# Nanobody variants against an Nlp-family transcriptional regulator

Target, an Nlp-family regulator from Pseudomonadota: MRVDRVRHEQIKCALRIAGTNFSNVAAELGIKPSSVSEVSLGTSRSRRVEHALATALSTPVETLFADRYGDQNDLET

Starting nanobody: EVQLVESGGRLVRTGGSLRLSCAASGFTLSNYNFGWFRQAPGKEREVVAAIRRTGPTTTHASFVKGRFTISRDNAKNTVYLQMNSLKPEDTAVYYCAAAEVPEKKRGTIKIYWGQGTQVTVSS

Here is the predicted structure of the unmutated complex.
């Protein structure tokens, strides 16, 4: 599992600039805010959450999480 | 090359109005979400209002709802914060911020900040 605290803090700030936050994303998905935070940080993986974060930031998921959605080099994630 | 310059902060009386401007250079507004933040002495920086890059969608913090309005003028590459019914607790340094939507960069989000403009509301 790969933690990226710098990106995590950037996602948090960018969400606020986009007019939302982890709690709002979590509410839209029907899950706990901590689950969204863990996926953002990298202590957990979820395609649902990763796509929701990317959508909230108006960016492709493979751009936001290039380390998780690359070609075949990110198969385990 | 991206620069944000705030202006318009000054001393105003309780109940007064003020418009802050955030002039952007080195980019086009359509690629950035924008937000106004503020930081009062001894407090953490907090989001006041935000406007999305792709539409008229705006959000405002509950503590300013109905009093402040964020807007943008794409022709002037400028974002505004109209502040009405000002209160002493609105006293803070106000910052504009832009978030670069990552299109080609691997997992990298860039946040750009202005230098801030002081707003002081006297009783």
């Amino acid at each position: 599992m790969r933690v990226d605290r710098v990106r995590h803090e950037q996602i948090k700030c960018a969400l606020r600039i986009a007019g939302t936050n982890f709690s709002n994303v979590a509410a839209e998905l029907g899950i706990k805010p901590s689950s969204v935070s863990e996926v953002s940080l990298g202590t957990s993986r979820s395609r649902r959450v990763e796509h929701a974060l990317a959508t909230a930031l108006s960016t492709p998921v493979e751009t936001l999480f290039a380390d998780r959605y690359g070609d075949q080099n990110d198969l385990e994630t | 090359e991206v620069q944000l310059v705030e202006s318009g902060g000054r001393l105003v009386r309780t109940g007064g109005s003020l418009r802050l401007s955030c002039a952007a250079s080195g980019f086009t507004l359509s690629n950035y979400n924008f937000g106004w933040f503020r930081q009062a002495p001894g407090k953490e920086r907090e989001v006041v209002a935000a406007i999305r890059r792709t539409g008229p969608t705006t959000t405002h913090a509950s503590f300013v709802k109905g009093r402040f309005t964020i807007s943008r003028d794409n022709a002037k590459n400028t974002v505004y914060l109209q502040m009405n019914s000002l209160k002493p607790e609105d006293t803070a340094v106000y910052y504009c911020a832009a978030a670069e939507v990552p299109e080609k960069k691997r997992g990298t989000i860039k946040i750009y900040w202005g230098q801030g403009t002081q707003v002081t509301v006297s009783s």

The site was largely helical, with one target stretch running from R7 to G19 and another from T55 to D67. At the start, target I17 was surrounded by binder N33, F37, A50, A97, A99 and I111. In CDR2, binder R52 hydrogen-bonded to the backbone of target A18 and A56, while CDR3 spanned both stretches.

All structures and binding effects described here were computed, not measured. Numbering is sequential along each chain and follows no antibody scheme. Each design was compared with its parent, the best-ranked variant up to that point.

## CDR3 across the two target stretches

Introducing A99Y gave a predicted decline in binding. The parent's alanine rested against target A14 and I17. The tyrosine design could not be placed reliably on the target, so its contacts offered no explanation.

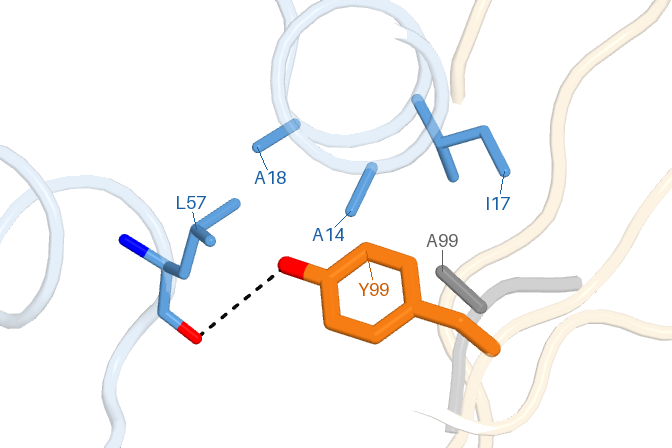
A99Y near target A14, I17, A18 and L57, with the old side chain gray, the new one orange and target residues blue. The close-ups each come from a single predicted structure, whose polar contacts are dashed; some don't hold up in repeat predictions, and the text doesn't count them.

Given A99V and P102S, binding was expected to diminish. Binder P102 had lain against target T63 and made a backbone hydrogen bond to target T59. Serine may have loosened the loop, but there was no dependable structure, and neither replacement could be singled out.

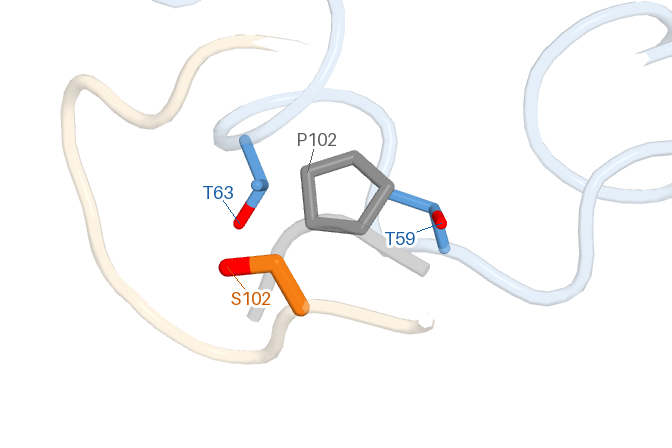
P102S beside target T59 and T63.

Carrying A99S and I111F, the binder was predicted to attach less firmly. Serine kept alanine's contacts, and phenylalanine added target Q10 to the C13, A14 and I17 that isoleucine had covered. A hydroxyl on a nonpolar surface or an ill-fitting ring could have been the cost.

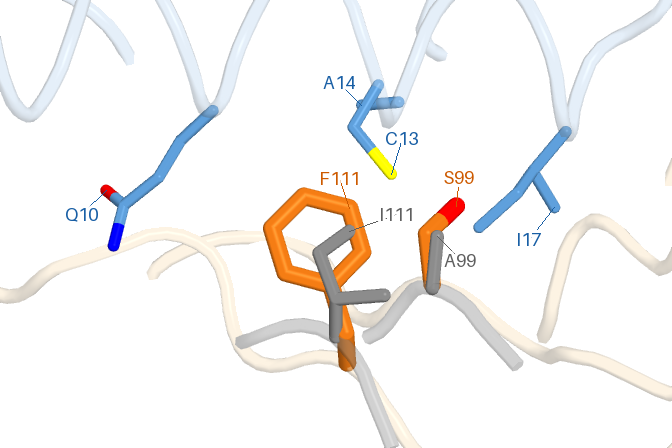
I111F and A99S with target Q10, C13, A14 and I17.

Relative to the parent, R106G made the modelled interaction stronger, and it was carried forward. Arginine had leaned on target A66 and D67, whereas glycine made no lasting contact. Glycine's backbone freedom may have let CDR3 settle more comfortably, although the contacts did not show why it helped.

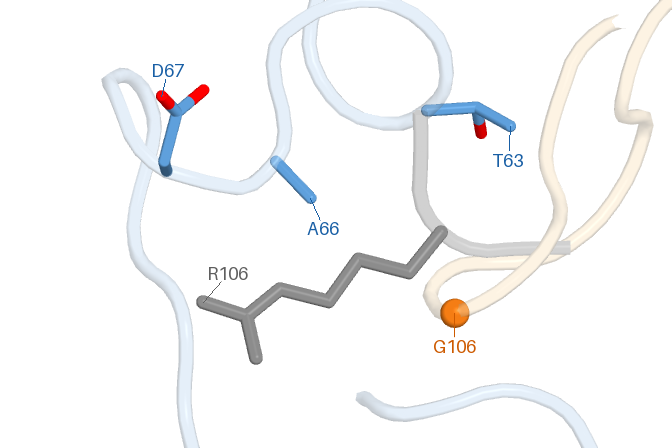
R106G near target T63, A66 and D67.

With K105V and I111S, predicted binding appeared greatly diminished. Binder position 105 only grazed the target with either side chain. At 111, serine merely brushed target C13 and I17 and lost A14, making the missing hydrophobic cover the likelier cause.

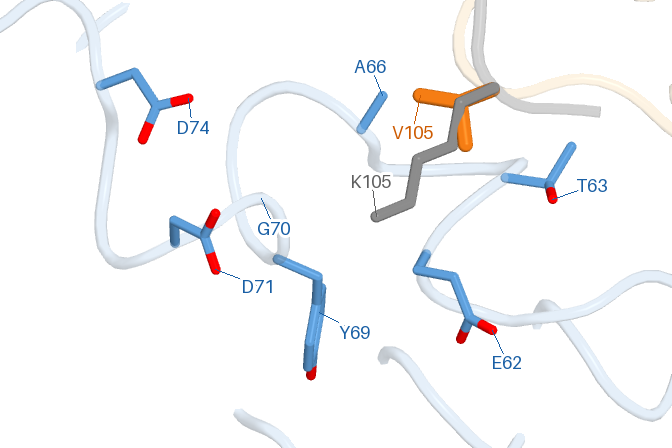
K105V near target E62, T63, A66 and Y69.

Introducing A99Y with P102K brought a decline in computed binding. Tyrosine reached only target A14 and I17, as alanine had, and lysine lost proline's backbone bond to target T59. Binder R52 also gave up its bond to target A56, and binder A97 and I109 lost packing, suggesting a poorer overall fit.

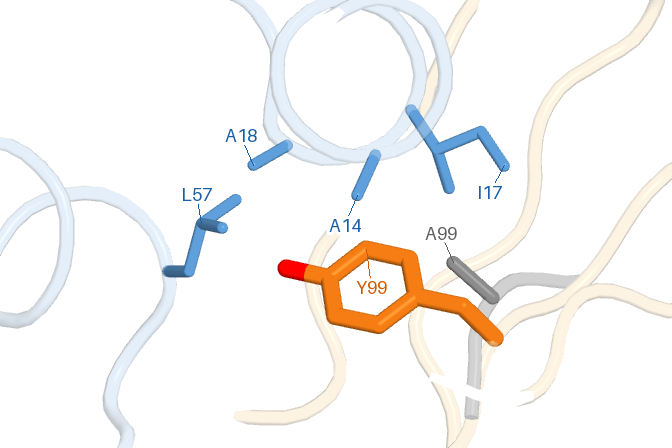
A99Y among target A14, I17, A18 and L57.

## CDR2 and the target backbone

Given R52F and V101Y, binding was expected to fall sharply. Binder R52 had hydrogen-bonded to target A56 and S58, and binder V101 had rested on target T59. A phenylalanine side chain cannot make those bonds, but without a credible model of the complex, crowding by tyrosine also remained possible.

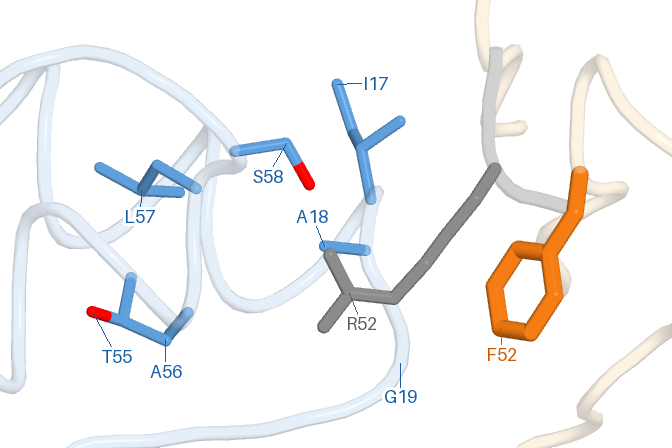
R52F near target A18, A56 and S58.

Carrying A50D, the binder was predicted to hold the target less firmly. Aspartate kept alanine's contact with target I17, added A18 and hydrogen-bonded to the G19 backbone. Placing a charge against hydrophobic I17 probably cost more than that bond returned.

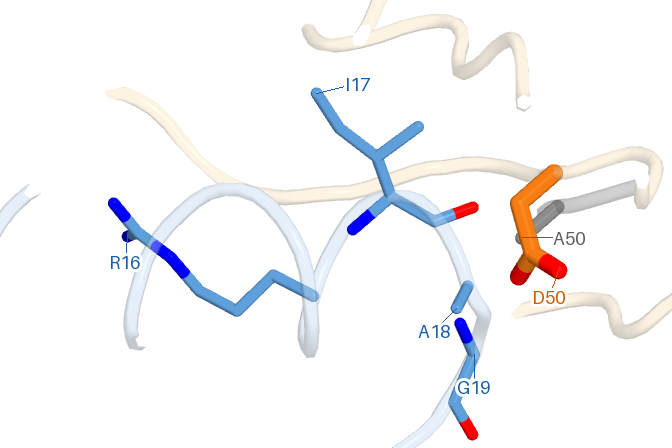
A50D beside target R16, I17, A18 and G19.

## CDR1 and CDR3 around target I17 and A18

Together, N33D and A99Y made the modelled interaction stronger than the parent's, and both were kept. Aspartate touched target A18 as well as I17. Tyrosine extended alanine's contacts to target A18 and L57 and hydrogen-bonded to the L57 backbone, although binder P102 lost its hold on target T59 and T63. Since A99Y had ranked lower in both designs with N33, its benefit seemed to depend on D33.

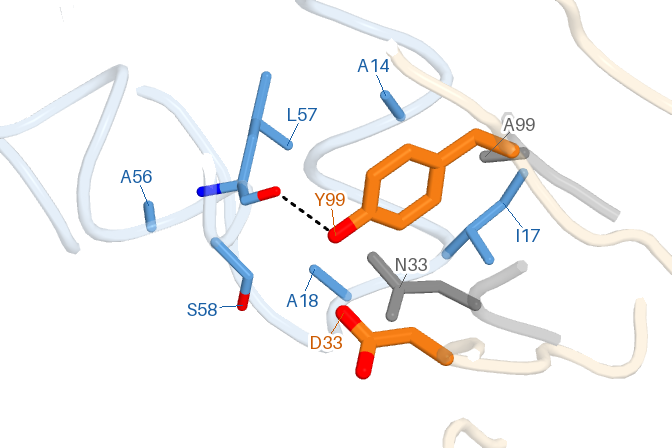
A99Y and N33D with target A14, I17, A18 and L57.

In the presence of N31D and D33N, computed binding appeared much weaker. Binder position 31 had no stable contact before or after, while the restored asparagine lost target A18 and only skimmed I17. Binder R52 and I111 also lost contacts, consistent with D33 helping to seat the wider interface.

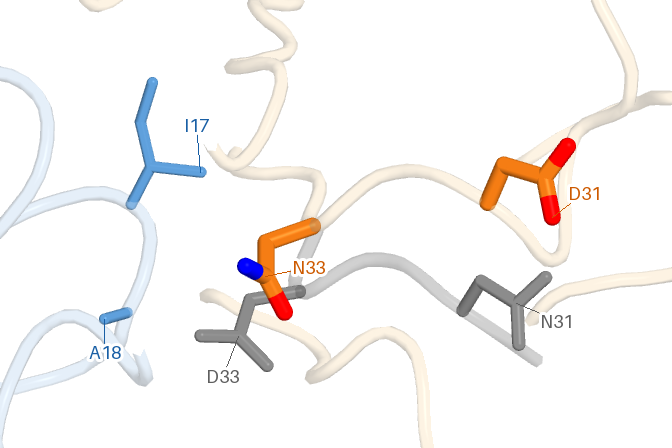
D33N and N31D with target I17 and A18.

Introducing D33N with K104G gave a predicted drop in binding. Asparagine retained target A18 but lost I17, and binder position 104 made no steady contact in either form. This second decline involving D33N pointed toward aspartate as the better partner for binder Y99, though the reversal was never tried alone.

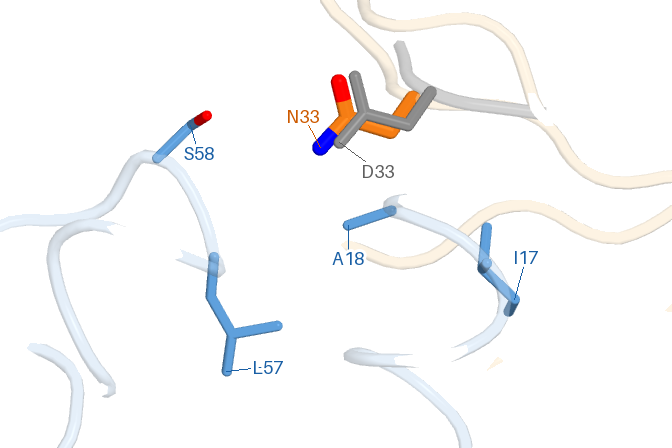
D33N near target I17, A18, L57 and S58.

## CDR3 at the rim and the centre

Given P102K and K104G, binding was expected to improve, and this design became the parent. Lysine grazed target T63 as proline had, and glycine came only faintly into contact with target A66. The gain seemed to come from a repositioned loop: binder V101 now met target T63 and L64, and the backbone of binder G106 hydrogen-bonded to target R7. Neither replacement could take sole credit.

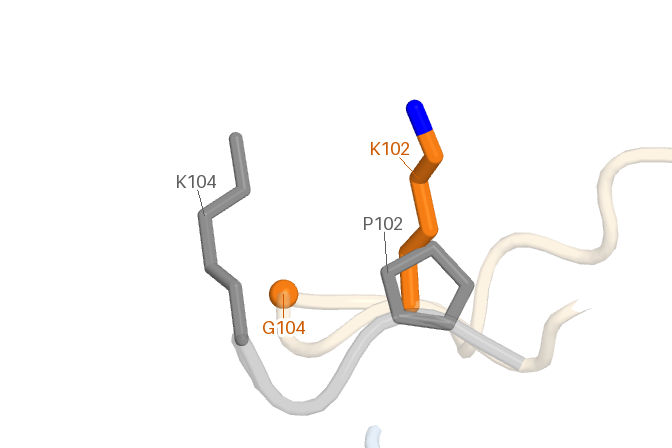
P102K and K104G, with no target residue close enough to be drawn.

Carrying Y99I, the binder was predicted to attach far less firmly. Tyrosine had bridged target A14, I17 and A18 to L57. No trustworthy structure emerged, but the shorter, branched isoleucine presumably could not span that gap, and it had no hydroxyl to offer the L57 backbone.

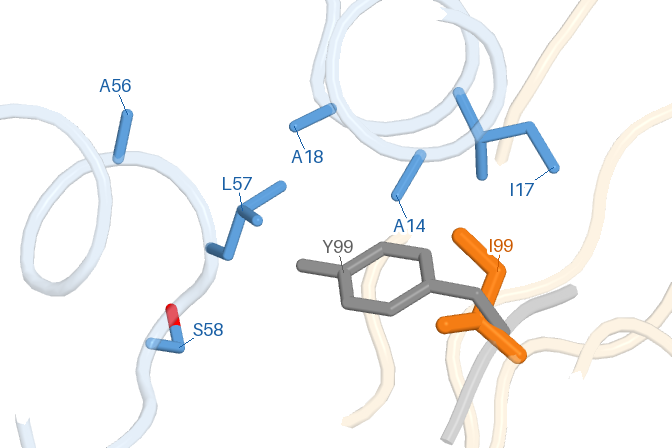
Y99I among target A14, I17, A18 and L57.

Relative to the parent, A97I and V101I made the computed interaction much weaker. Binder A97 had sat against target I17, and binder V101 against target T59, T63 and L64. Either larger side chain may have overfilled a snug space, though the complex was too uncertain to show this.

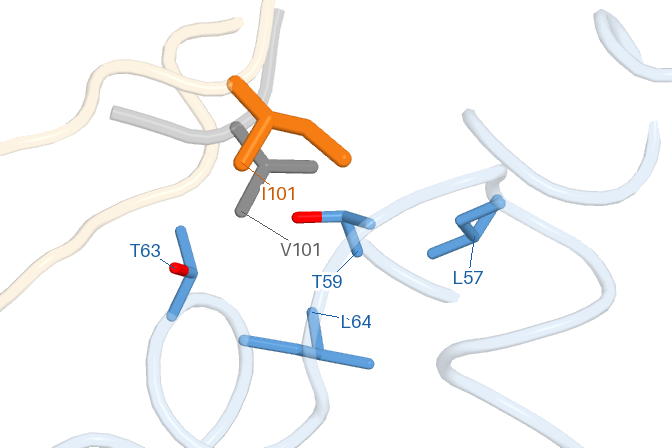
V101I near target L57, T59, T63 and L64.

With F34L and G106Y, predicted binding appeared essentially unaffected. Binder position 34 made only glancing contact with target I17 either way. Tyrosine at 106 exchanged glycine's backbone bond to target R7 for contact with D67, possibly an even trade.

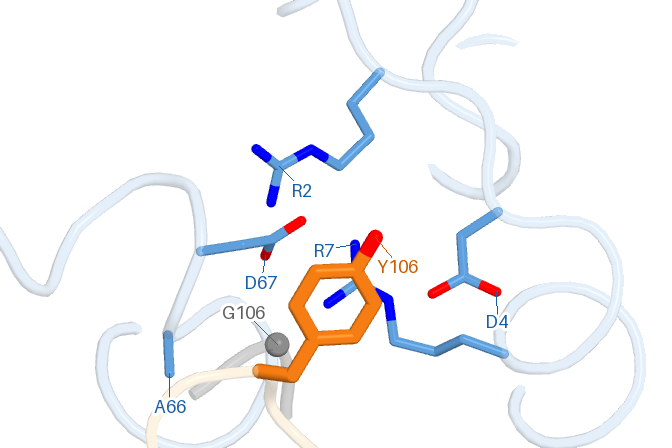
G106Y near target R7, A66 and D67.

Introducing K105T and G106A produced no clear shift in modelled binding, and the parent was retained. Neither lysine nor threonine at binder position 105 engaged the target steadily. Alanine at 106 lost the bond to target R7 and gained nothing in its place, suggesting that this bond mattered little.

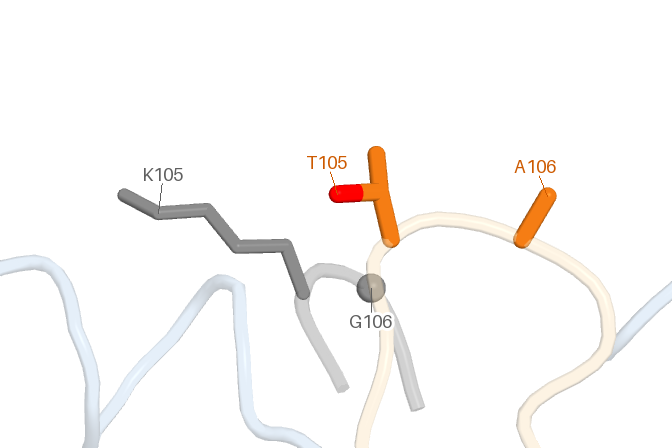
G106A and K105T, with the parent laid onto the new pose and no target residue near enough to be drawn.

## The contacts with target A56 and L57

Given R52K and Y99R, binding was expected to be greatly reduced. Lysine lost the hydrogen bonds that binder R52 had made to target A18, A56 and S58. Arginine at 99 still bonded to the target L57 backbone but no longer covered I17 or A18. The binder shifted, and its D33, A97 and V101 lost contacts too, so the L57 bond alone seemed insufficient.

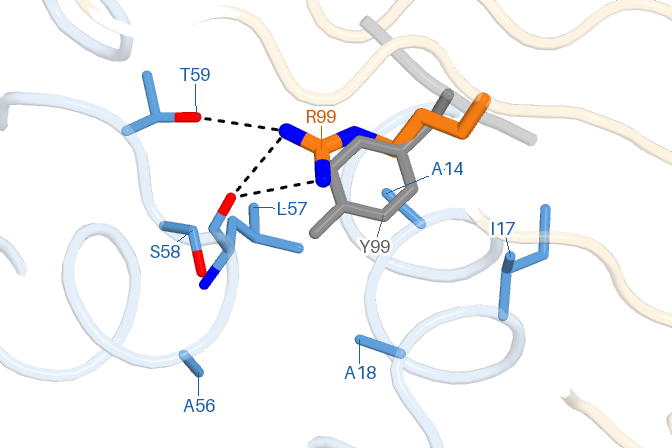
Y99R with target A14, I17, A18 and L57.

Carrying Y99L, the binder was predicted to grip the target much less firmly. Leucine kept target A14 and I17 but lost A18 and L57, including the backbone bond. Binder F37 and A50 gained contacts while D33, R52 and V101 lost some. Hydrophobic bulk apparently could not substitute for tyrosine's reach.

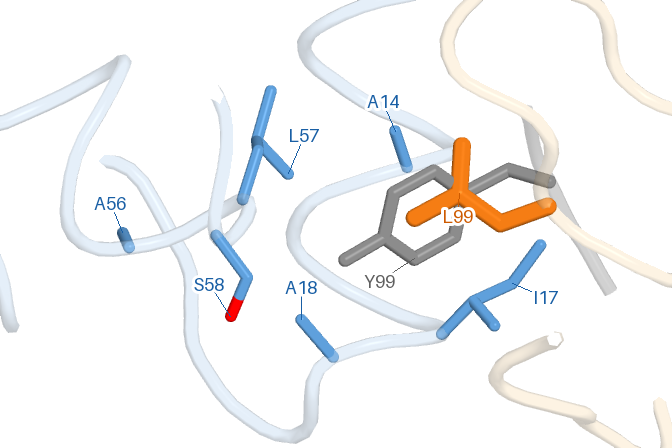
Y99L beside target A14, I17, A18 and L57.

Against the parent, Y99F made the modelled interaction far weaker. The replacement removed only the hydroxyl, which implicated tyrosine's hydrogen bond to the target L57 backbone. That remained an inference, since the phenylalanine design had no reliable bound structure.

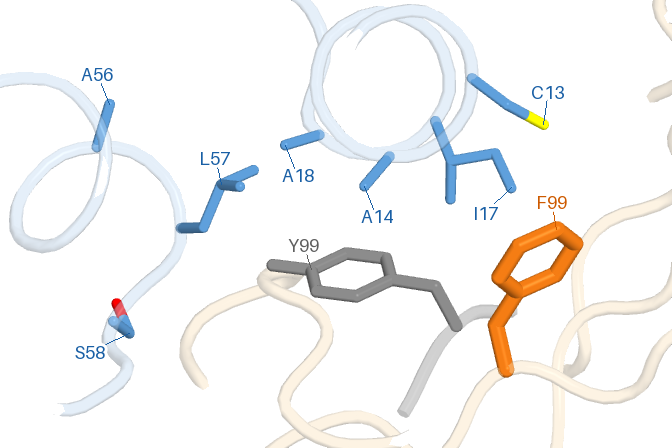
Y99F near target C13, A14, I17, A18 and L57.

## The whole interface

The best-ranked design carried N33D, A99Y, P102K, K104G and R106G. It was predicted to bind far better than the start, and its interface was modelled with confidence.

Final nanobody: EVQLVESGGRLVRTGGSLRLSCAASGFTLSNYDFGWFRQAPGKEREVVAAIRRTGPTTTHASFVKGRFTISRDNAKNTVYLQMNSLKPEDTAVYYCAAYEVKEGKGGTIKIYWGQGTQVTVSS

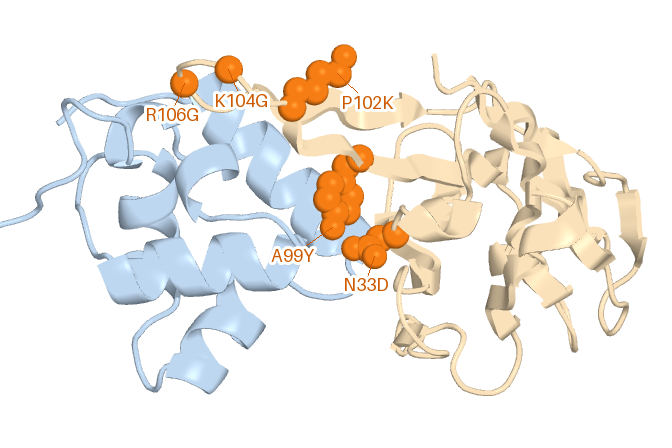
The final complex, with the target pale blue, the binder pale orange and side chains that differ from the start as orange spheres.

Overall, the predictions favored nonpolar cover over target C13, A14 and I17, flanked by hydrogen bonds to the target backbone at A18, A56 and L57. The clearest preference was for tyrosine at binder position 99, accompanied by aspartate at 33; phenylalanine, leucine and isoleucine all fell far short of it. Paired replacements also supported keeping binder R52 for its hydrogen bonds, I111 for aliphatic packing, and the compact A97 and V101.

At the CDR3 rim, the predictions favored glycine over arginine at binder position 106, and K102 together with G104. In that setting, binder positions 105 and 106 tolerated other residues. Predicted binding suffered in designs that put a negative charge at binder position 50, a small polar residue at 111 or extra bulk at 97 and 101, and in those that carried Y99 without D33.